# Designing a minibinder against a putative 3-hydroxyacyl-thioester dehydratase

A site that mixes aromatic rings and prolines with flexible, positively charged side chains poses a double problem: a binder must cover the nonpolar surface while leaving the charges either paired or solvated. Here that site belongs to a putative 3-hydroxyacyl-thioester dehydratase from Actinomycetota, and the binder has 78 residues. Every structure and change in binding described is predicted, not measured.

Target sequence: MTRAFTSLDEIRDAIGEEIGPSEPLTITQDRINAFADATGDHQWIHIDAERAAAGPFGTTIAHGYLTLSLIPLLGAGLFSLGFGGAKINYGSNKVRFPSPVPVDSVLRATATFTDLTESSAGAVLTVKYVVTADGATKPACVAETLVVLTP

Starting binder: ETFEYETVDELENAVIKLQMAINDIEWENGDDDELEEYLQYQYAIPEELKTEEGLLAIADRLIELLAERGVEVEVVYR

Predicted starting complex, target first:
């Protein structure tokens, strides 16, 4: 169920509240290969199934940056900001990748608003995302993202 | 624990296992602000560092970090 926000006051009231988890996404070898092609990161741990099967993870793993890059997709159904103008991807603060993500893992994300600061460019909303693979004891990715909310 | 290697590929595997070990300890200790250095590589070791000398340098640093956390590990040429 998408959580709807219609004002800055509603966002402020929800600071610290965890939203989610998202709908699941299975991270397939095809997606990993496409990300490797897009970025040029063809390290054997991501794309060489035979060597990876004999390697330390027992299978190929997703790029950490792929899990970060999937946050917009995973997070799309978590909440909506039904007010104001453009919502601008401004950047991120800290990003961490606590655990590897084996191929065919099922990923889900949660979002928590951690800060809302007004500036000359509009309000800046900090959203902490936690991406977790089903069955894992540690998250796949923890990221603080920054979104500019224009009037 | 002792990781033995004969080839550069085996040494690379050992380095990845050291990265896994430090990652697990840092997560269990609950302060992700202390994870910075070993996350630099995300288990994907840069190609220019995939020499015996480069991999041993990474391993030595990871062994130091593990020792600081009470885990004794060594990597030895067989």
């Amino acid at each position: 169920m998408t959580r709807a926000f219609t004002s800055l006051d509603e966002i402020r009231d929800a600071i610290g509240e965890e939203i989610g988890p998202s709908e699941p996404l299975t991270i397939t070898q095809d997606r990993i290969n496409a990300f490797a092609d897009a970025t040029g990161d063809h390290q054997w741990i991501h794309i060489d199934a035979e060597r990876a099967a004999a390697g330390p993870f027992g299978t190929t793993i997703a790029h950490g940056y792929l899990t970060l890059s999937l946050i917009p997709l995973l997070g799309a159904g978590l909440f909506s900001l039904g007010f104001g103008g453009a919502k601008i991807n401004y950047g991120s603060n800290k990003v961490r990748f606590p655990s590897p993500v084996p191929v065919d893992s099922v990923l889900r994300a949660t979002a928590t608003f951690t800060d809302l600061t007004e500036s000359s460019a509009g309000a800046v909303l900090t959203v902490k995302y936690v991406v977790t693979a089903d069955g894992a004891t540690k998250p796949a990715c923890v990221a603080e993202t920054l979104v500019v909310l224009t009037p | 624990e002792t990781f033995e290697y004969e080839t550069v590929d085996e040494l690379e595997n050992a380095v990845i296992k050291l990265q896994m070990a430090i990652n697990d300890i840092e997560w269990e200790n609950g302060d992700d602000d202390e994870l910075e250095e070993y996350l630099q590589y995300q288990y994907a070791i840069p190609e220019e560092l995939k020499t015996e000398e480069g991999l041993l340098a990474i391993a030595d640093r990871l062994i130091e970090l593990l020792a600081e956390r009470g885990v004794e590990v060594e990597v030895v040429y067989r």

The binder's first helix runs from target W44 and R51, past P56 and F57, to P98 and K138. Its second helix and loops reach target K94, R96 and Q43. Each variant is built on and compared with the current lead, initially the starting binder.

## N23F and D32Y

Binder N23, in the first helix, hydrogen-bonds to the backbone of target P98, while the backbone of binder loop residue D32 bonds to target R96. With both made aromatic, the model finds binding about as likely, and the current lead stays. F23 has no stable contact, but Y32 rests on target K94 and R96. Binder Y41 gains target F97 and P100 as binder Y43 leaves target F57, so gains may offset losses.

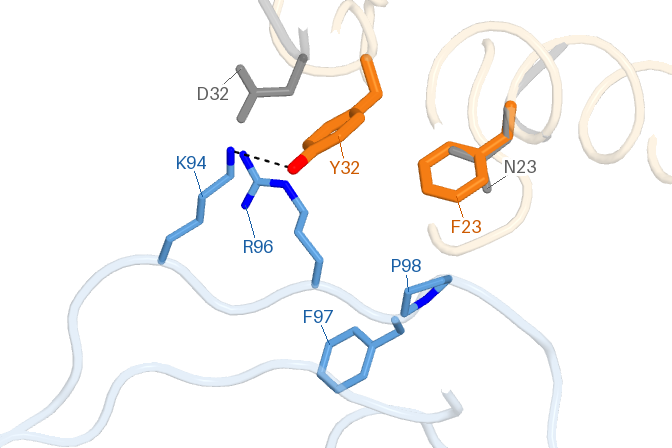
D32Y and N23F with target K94, R96, F97 and P98, the old binder overlaid on the new pose; old side chains are gray, new ones orange and target residues blue. Each close-up shows one of several predicted models, with close polar atoms joined by dashes; only those that persist from model to model count as bonds in the text.

## I16V and W27L

Both mutations shrink first-helix residues: I16 touches target W44, P56 and F57, and W27 covers target P98, K138 and P139. By the model, this variant is less likely to bind. It cannot be placed reliably; reduced nonpolar coverage at either position is a plausible cause.

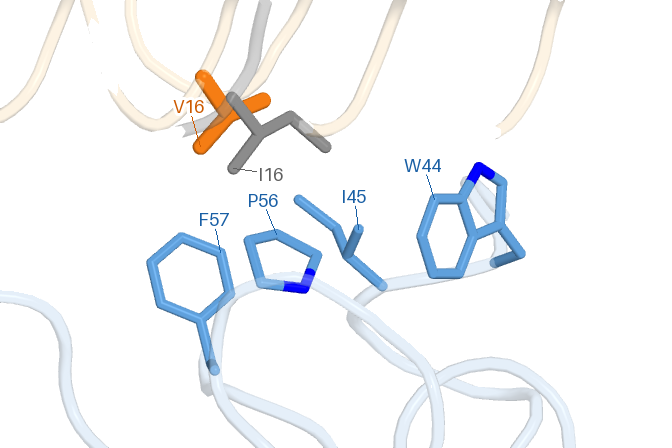
I16V beside target W44, I45, P56 and F57.

## D32E and Y43F

In the binder's loops, D32, whose backbone bonds to target R96, is lengthened, and Y43, which leans on target F57, loses its hydroxyl. The predicted chance of binding is essentially unchanged, and neither mutation is kept. E32 forms a salt bridge with target K94 and the F43 backbone bonds to target Q43, apparently an even exchange.

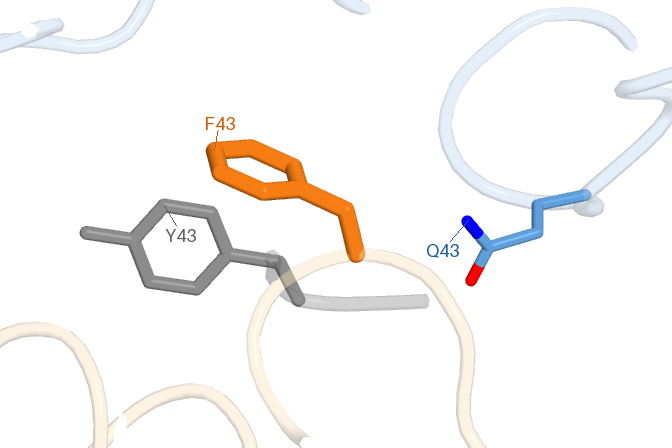
Y43F near target Q43, with the old binder overlaid on the new pose.

## D24L, Q42E, E47Q and K50A

Binder D24 pairs with target K138. Among the binder's loop residues, Q42 grazes target F97, E47 has no lasting partner, and K50 hydrogen-bonds to target Q43. The model rates this variant about as likely to bind, so the current lead stands. L24 lies against target K138, E42 skims target I45, H46 and G64, and Q47 and A50 hold nothing steadily. New contacts from binder N13 to target A54 and G55 may help balance the lost polar bonds.

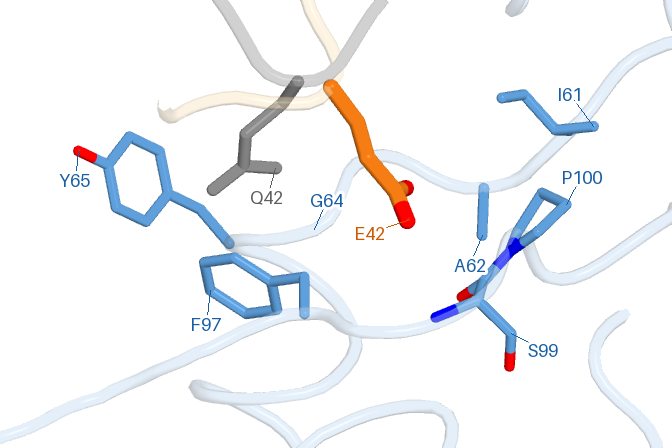
Q42E among target residues including G64, Y65 and F97.

## E12D, M20L, D32I and L39I

In the first helix, E12 hydrogen-bonds to target W44 and pairs with target R51, while M20 touches target F57. Binder D32 bonds to target R96, and L39, in the second helix, has no stable partner. Binding becomes less likely in the model, with no dependable arrangement of the complex. Aspartate may be too short to do the work of E12, although the other mutations could also contribute.

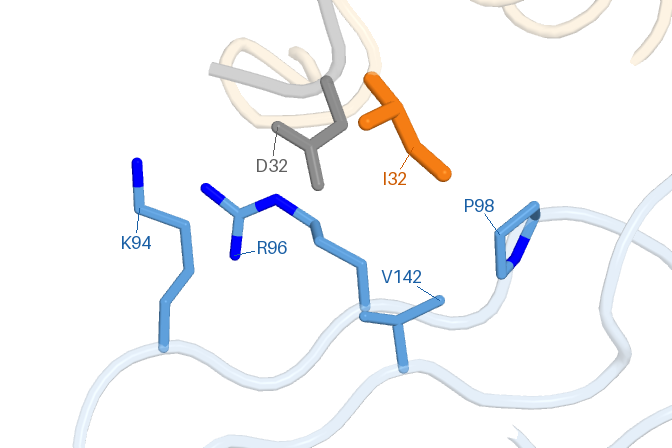
D32I with target K94, R96, P98 and V142.

## N23E and W27M

Binder N23 and W27 sit a helical turn apart and share target P98, with W27 extending to target K138 and P139. Replacing them leaves the binder less likely to bind, by the model. Its placement is uncertain, but glutamate cannot donate asparagine's hydrogen bond and methionine lacks tryptophan's broad face, and either might matter.

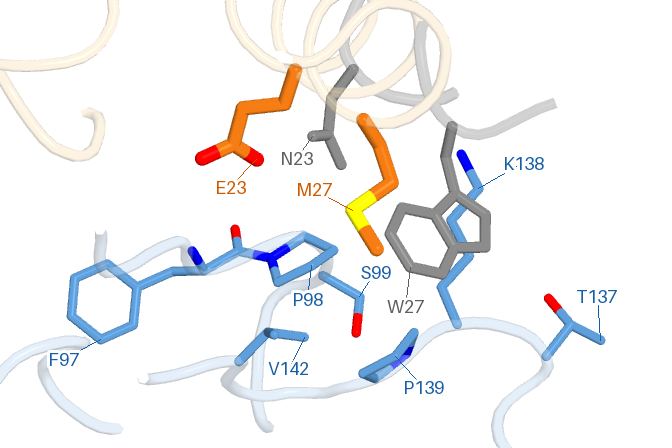
W27M and N23E near target F97, P98, K138 and P139.

## N13K and Y43M

Binder N13, in the first helix, brushes target W44 and P56, and binder Y43 rests on target F57. The model judges the double mutant less likely to bind. No reliable structure shows whether the added charge or the missing ring is responsible.

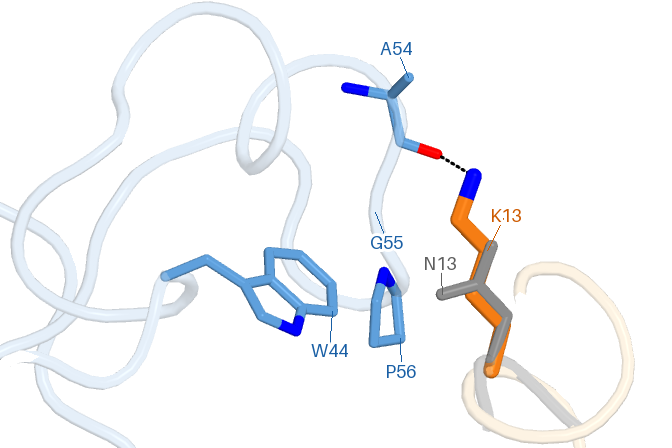
N13K beside target W44, A54, G55 and P56.

## E26V and L39F

Neither E26, in the first helix, nor L39, in the second, touches the target consistently. This variant is more likely to bind, by the model, and becomes the current lead. V26 remains unengaged, F39 lies against target R96, and binder D31 gains a salt bridge to target K94. An aromatic ring suits arginine's flat, charged group and may help here, but its effect is not separated from that of E26V.

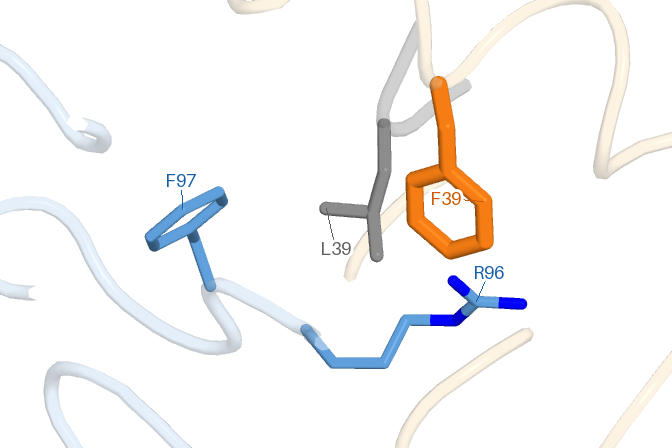
L39F with target R96 and F97.

## W27E and Q42H

In the current lead, W27 covers target P98, K138, P139 and V142, and Q42 rests on target F97. The modelled likelihood of binding falls when both are replaced. E27 retains only target P98, and H42 merely grazes target Y65 and F97. Despite the nearby lysine, the patch under binder position 27 seems to prefer a large ring to a negative charge, though Q42H may share the cost.

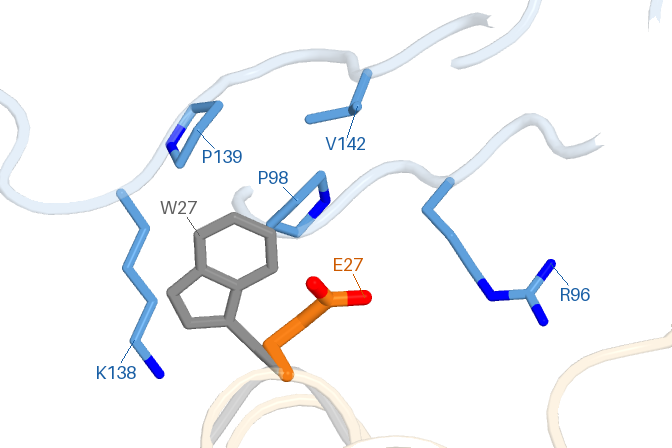
W27E with target R96, P98, K138, P139 and V142.

## E12M, F39M, Q42A and K50L

Binder E12 engages target W44 and R51. Binder F39 and Q42 meet target R96 and F97 respectively, and binder K50 brushes target W44. The resulting variant is far less likely to bind, by the model, and has no trustworthy pose. Methionine cannot reproduce the salt bridge of E12, one possible cause among several.

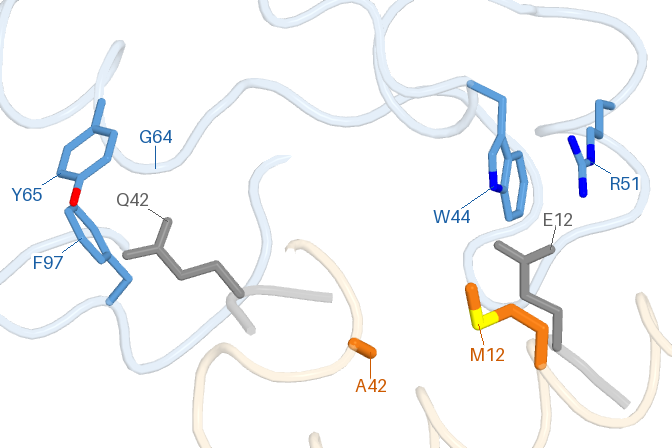
E12M and Q42A with target W44, R51, G64, Y65 and F97.

## M20E and Y43M

Binder M20 and Y43 both lie against target F57. Mutating them makes binding less likely, according to the model. E20 still reaches that ring, but M43 has no steady partner, and binder E36 and Q42 lose target R96 and F97 respectively. A carboxylate is probably a poor cover for phenylalanine, although Y43M also appears in an earlier setback.

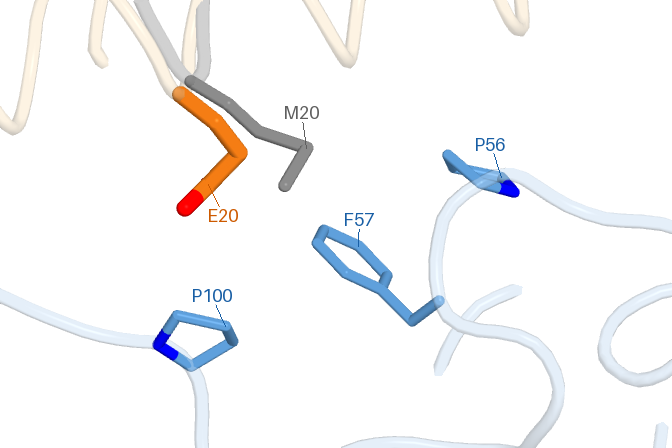
M20E near target P56, F57 and P100.

## K17R and I25L

These are conservative first-helix mutations: K17 touches target P56, while I25 has no stable target contact. The model finds this variant more likely to bind, and both are carried forward. R17 stays on target P56 and L25 remains unengaged. Elsewhere, binder F39 and Y41 take over from binder Q42 on target F97, and Y41 hydrogen-bonds to target R96. Contacts at the mutated positions do not explain the gain.

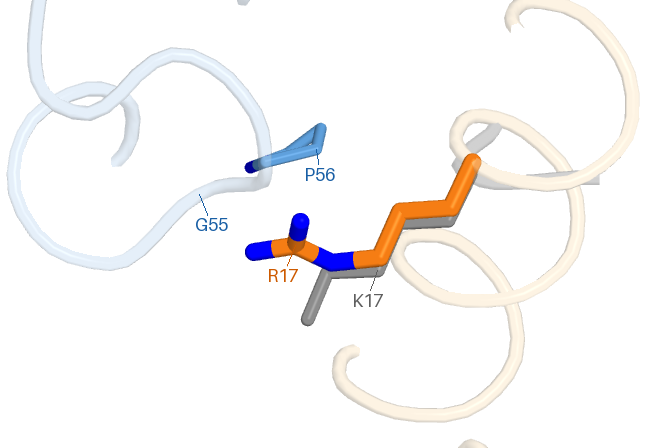
K17R beside target G55 and P56.

## Q19M, F39L, Q40K and A44G

Binder F39, now against target R96 and F97, reverts to leucine. The binder's helical Q19 and Q40 lack steady partners, and its loop residue A44 grazes target Q43. Binding is more likely by the model, making this the current lead. M19 and L39 make no lasting contact, while K40 and G44 only skim target Y65 and Q43 respectively. Binder Y41 loses target R96 and F97, but binder N23 gains hydrogen bonds to the backbone of target F97 and P98, and binder D31 pairs with target R96. The benefit may thus be indirect, and the ring at position 39 is dispensable in this combination.

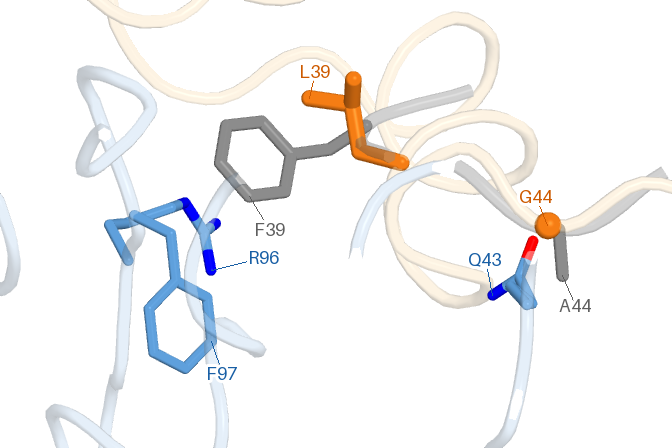
F39L and A44G with target Q43, R96 and F97.

## E12D and N23Q

Binder E12, the partner of target W44 and R51, loses a methylene, and binder N23, bonded to the backbone of target F97 and P98, gains one. The model considers the result far less likely to bind and cannot settle on a complex. Since both functional groups survive, side-chain reach probably matters at one or both positions.

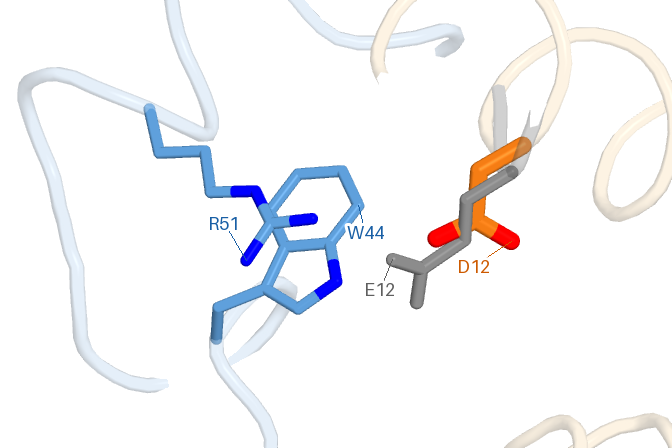
E12D with target W44 and R51.

## D24Y and Q42S

Binder D24 pairs with target K138, while binder Q42 now bonds to the backbone of target G64 and Y65 and touches target F97. Predicted binding becomes far less likely, with no reliable placement. Serine may fall short of that backbone, or tyrosine may crowd the lysine. D24L and Q42E are tolerated in an earlier combination, so the particular replacements or their context seem to matter.

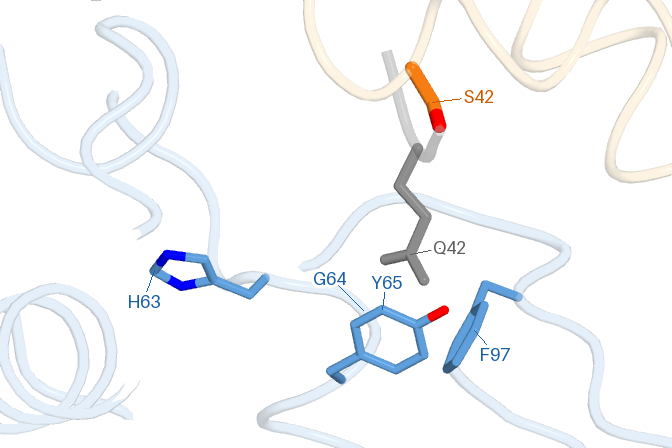
Q42S with target H63, G64, Y65 and F97.

## E12K and K40N

This variant reverses the charge of binder E12, which pairs with target R51, and replaces binder K40, which brushes target Y65. It is far less likely to bind, by the model. Without a dependable structure, repulsion between K12 and the target arginine is a reasonable but unconfirmed explanation.

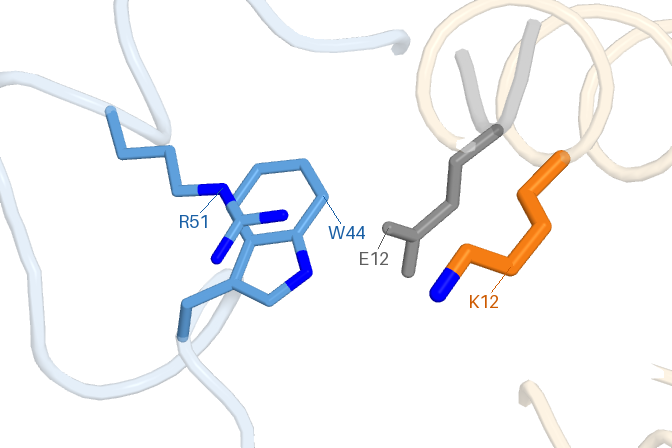
E12K beside target W44 and R51.

## E12Y and N23I

Tyrosine replaces binder E12 at target W44 and R51, and isoleucine replaces binder N23 at the backbone of target F97 and P98. The modelled chance of binding drops sharply, and the pose is unresolved. Losing the carboxylate and the amide plausibly removes polar anchors toward both ends of the first helix.

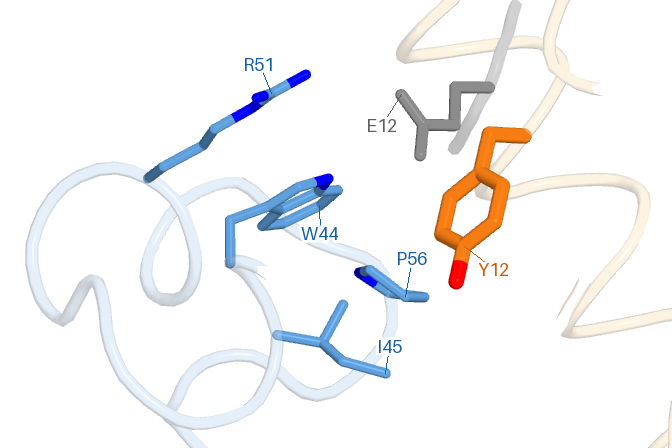
E12Y with target W44, I45, R51 and P56.

## D9L, I16P, Y41W and I45V

Binder D9 pairs with target R51, binder I16 sits against target W44, P56 and F57, and binder Y41 and I45 lightly touch target Q43. By the model, binding is far less likely, and no convincing complex emerges. Proline may distort the first helix and leucine cannot form the salt bridge, but neither effect is isolated.

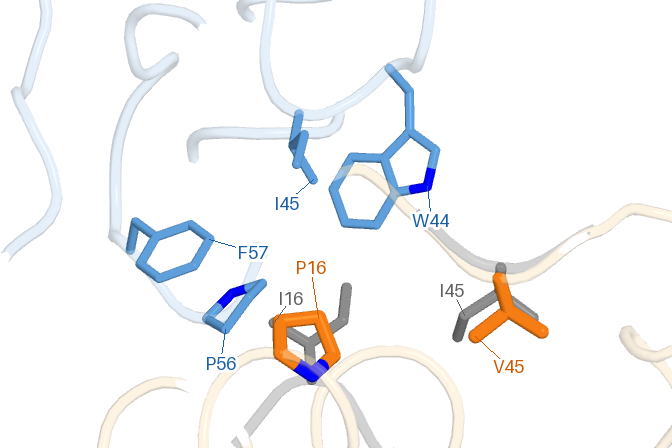
Binder mutations I16P and I45V with target W44, I45, P56 and F57.

## The resulting binder and the target's preferences

The best design carries K17R, Q19M, I25L, E26V, Q40K and A44G, with position 39 back at leucine. By the model, it is far more likely to bind than the starting binder, and its interface is confidently predicted.

Final sequence: ETFEYETVDELENAVIRLMMAINDLVWENGDDDELEEYLKYQYGIPEELKTEEGLLAIADRLIELLAERGVEVEVVYR

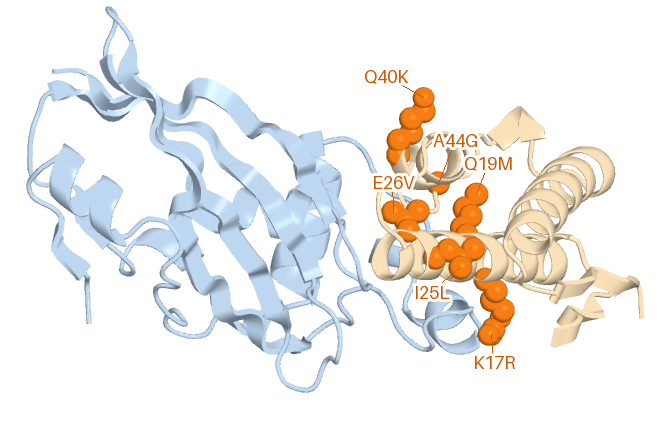
The whole final complex, with the target pale blue, the binder pale orange and side chains that differ from the start as orange spheres.

The predictions favor a first helix that combines nonpolar cover with polar anchors. Binder I16 and M20, assisted by loop residue Y43, cover the target's W44, P56 and F57 patch, and the broad ring of binder W27 spans target P98, K138, P139 and V142. Glutamate at binder position 12 meets target W44 and R51; every variant replacing it fares worse, though always alongside other mutations. Amides at binder positions 23 and 42 bond to the target backbone, while the binder's acidic D9, D24, D31 and E36 complement the target's R51, K138, K94 and R96. Positions 23, 24 and 42 do tolerate some replacements in the starting binder.

The favored mutations lie mostly outside the main contacts. The predictions favor preserving those contacts, and avoiding combinations that shorten, neutralize or reverse binder E12, shrink W27, put a charge at position 20, put methionine at position 43, or replace I16 with valine or proline.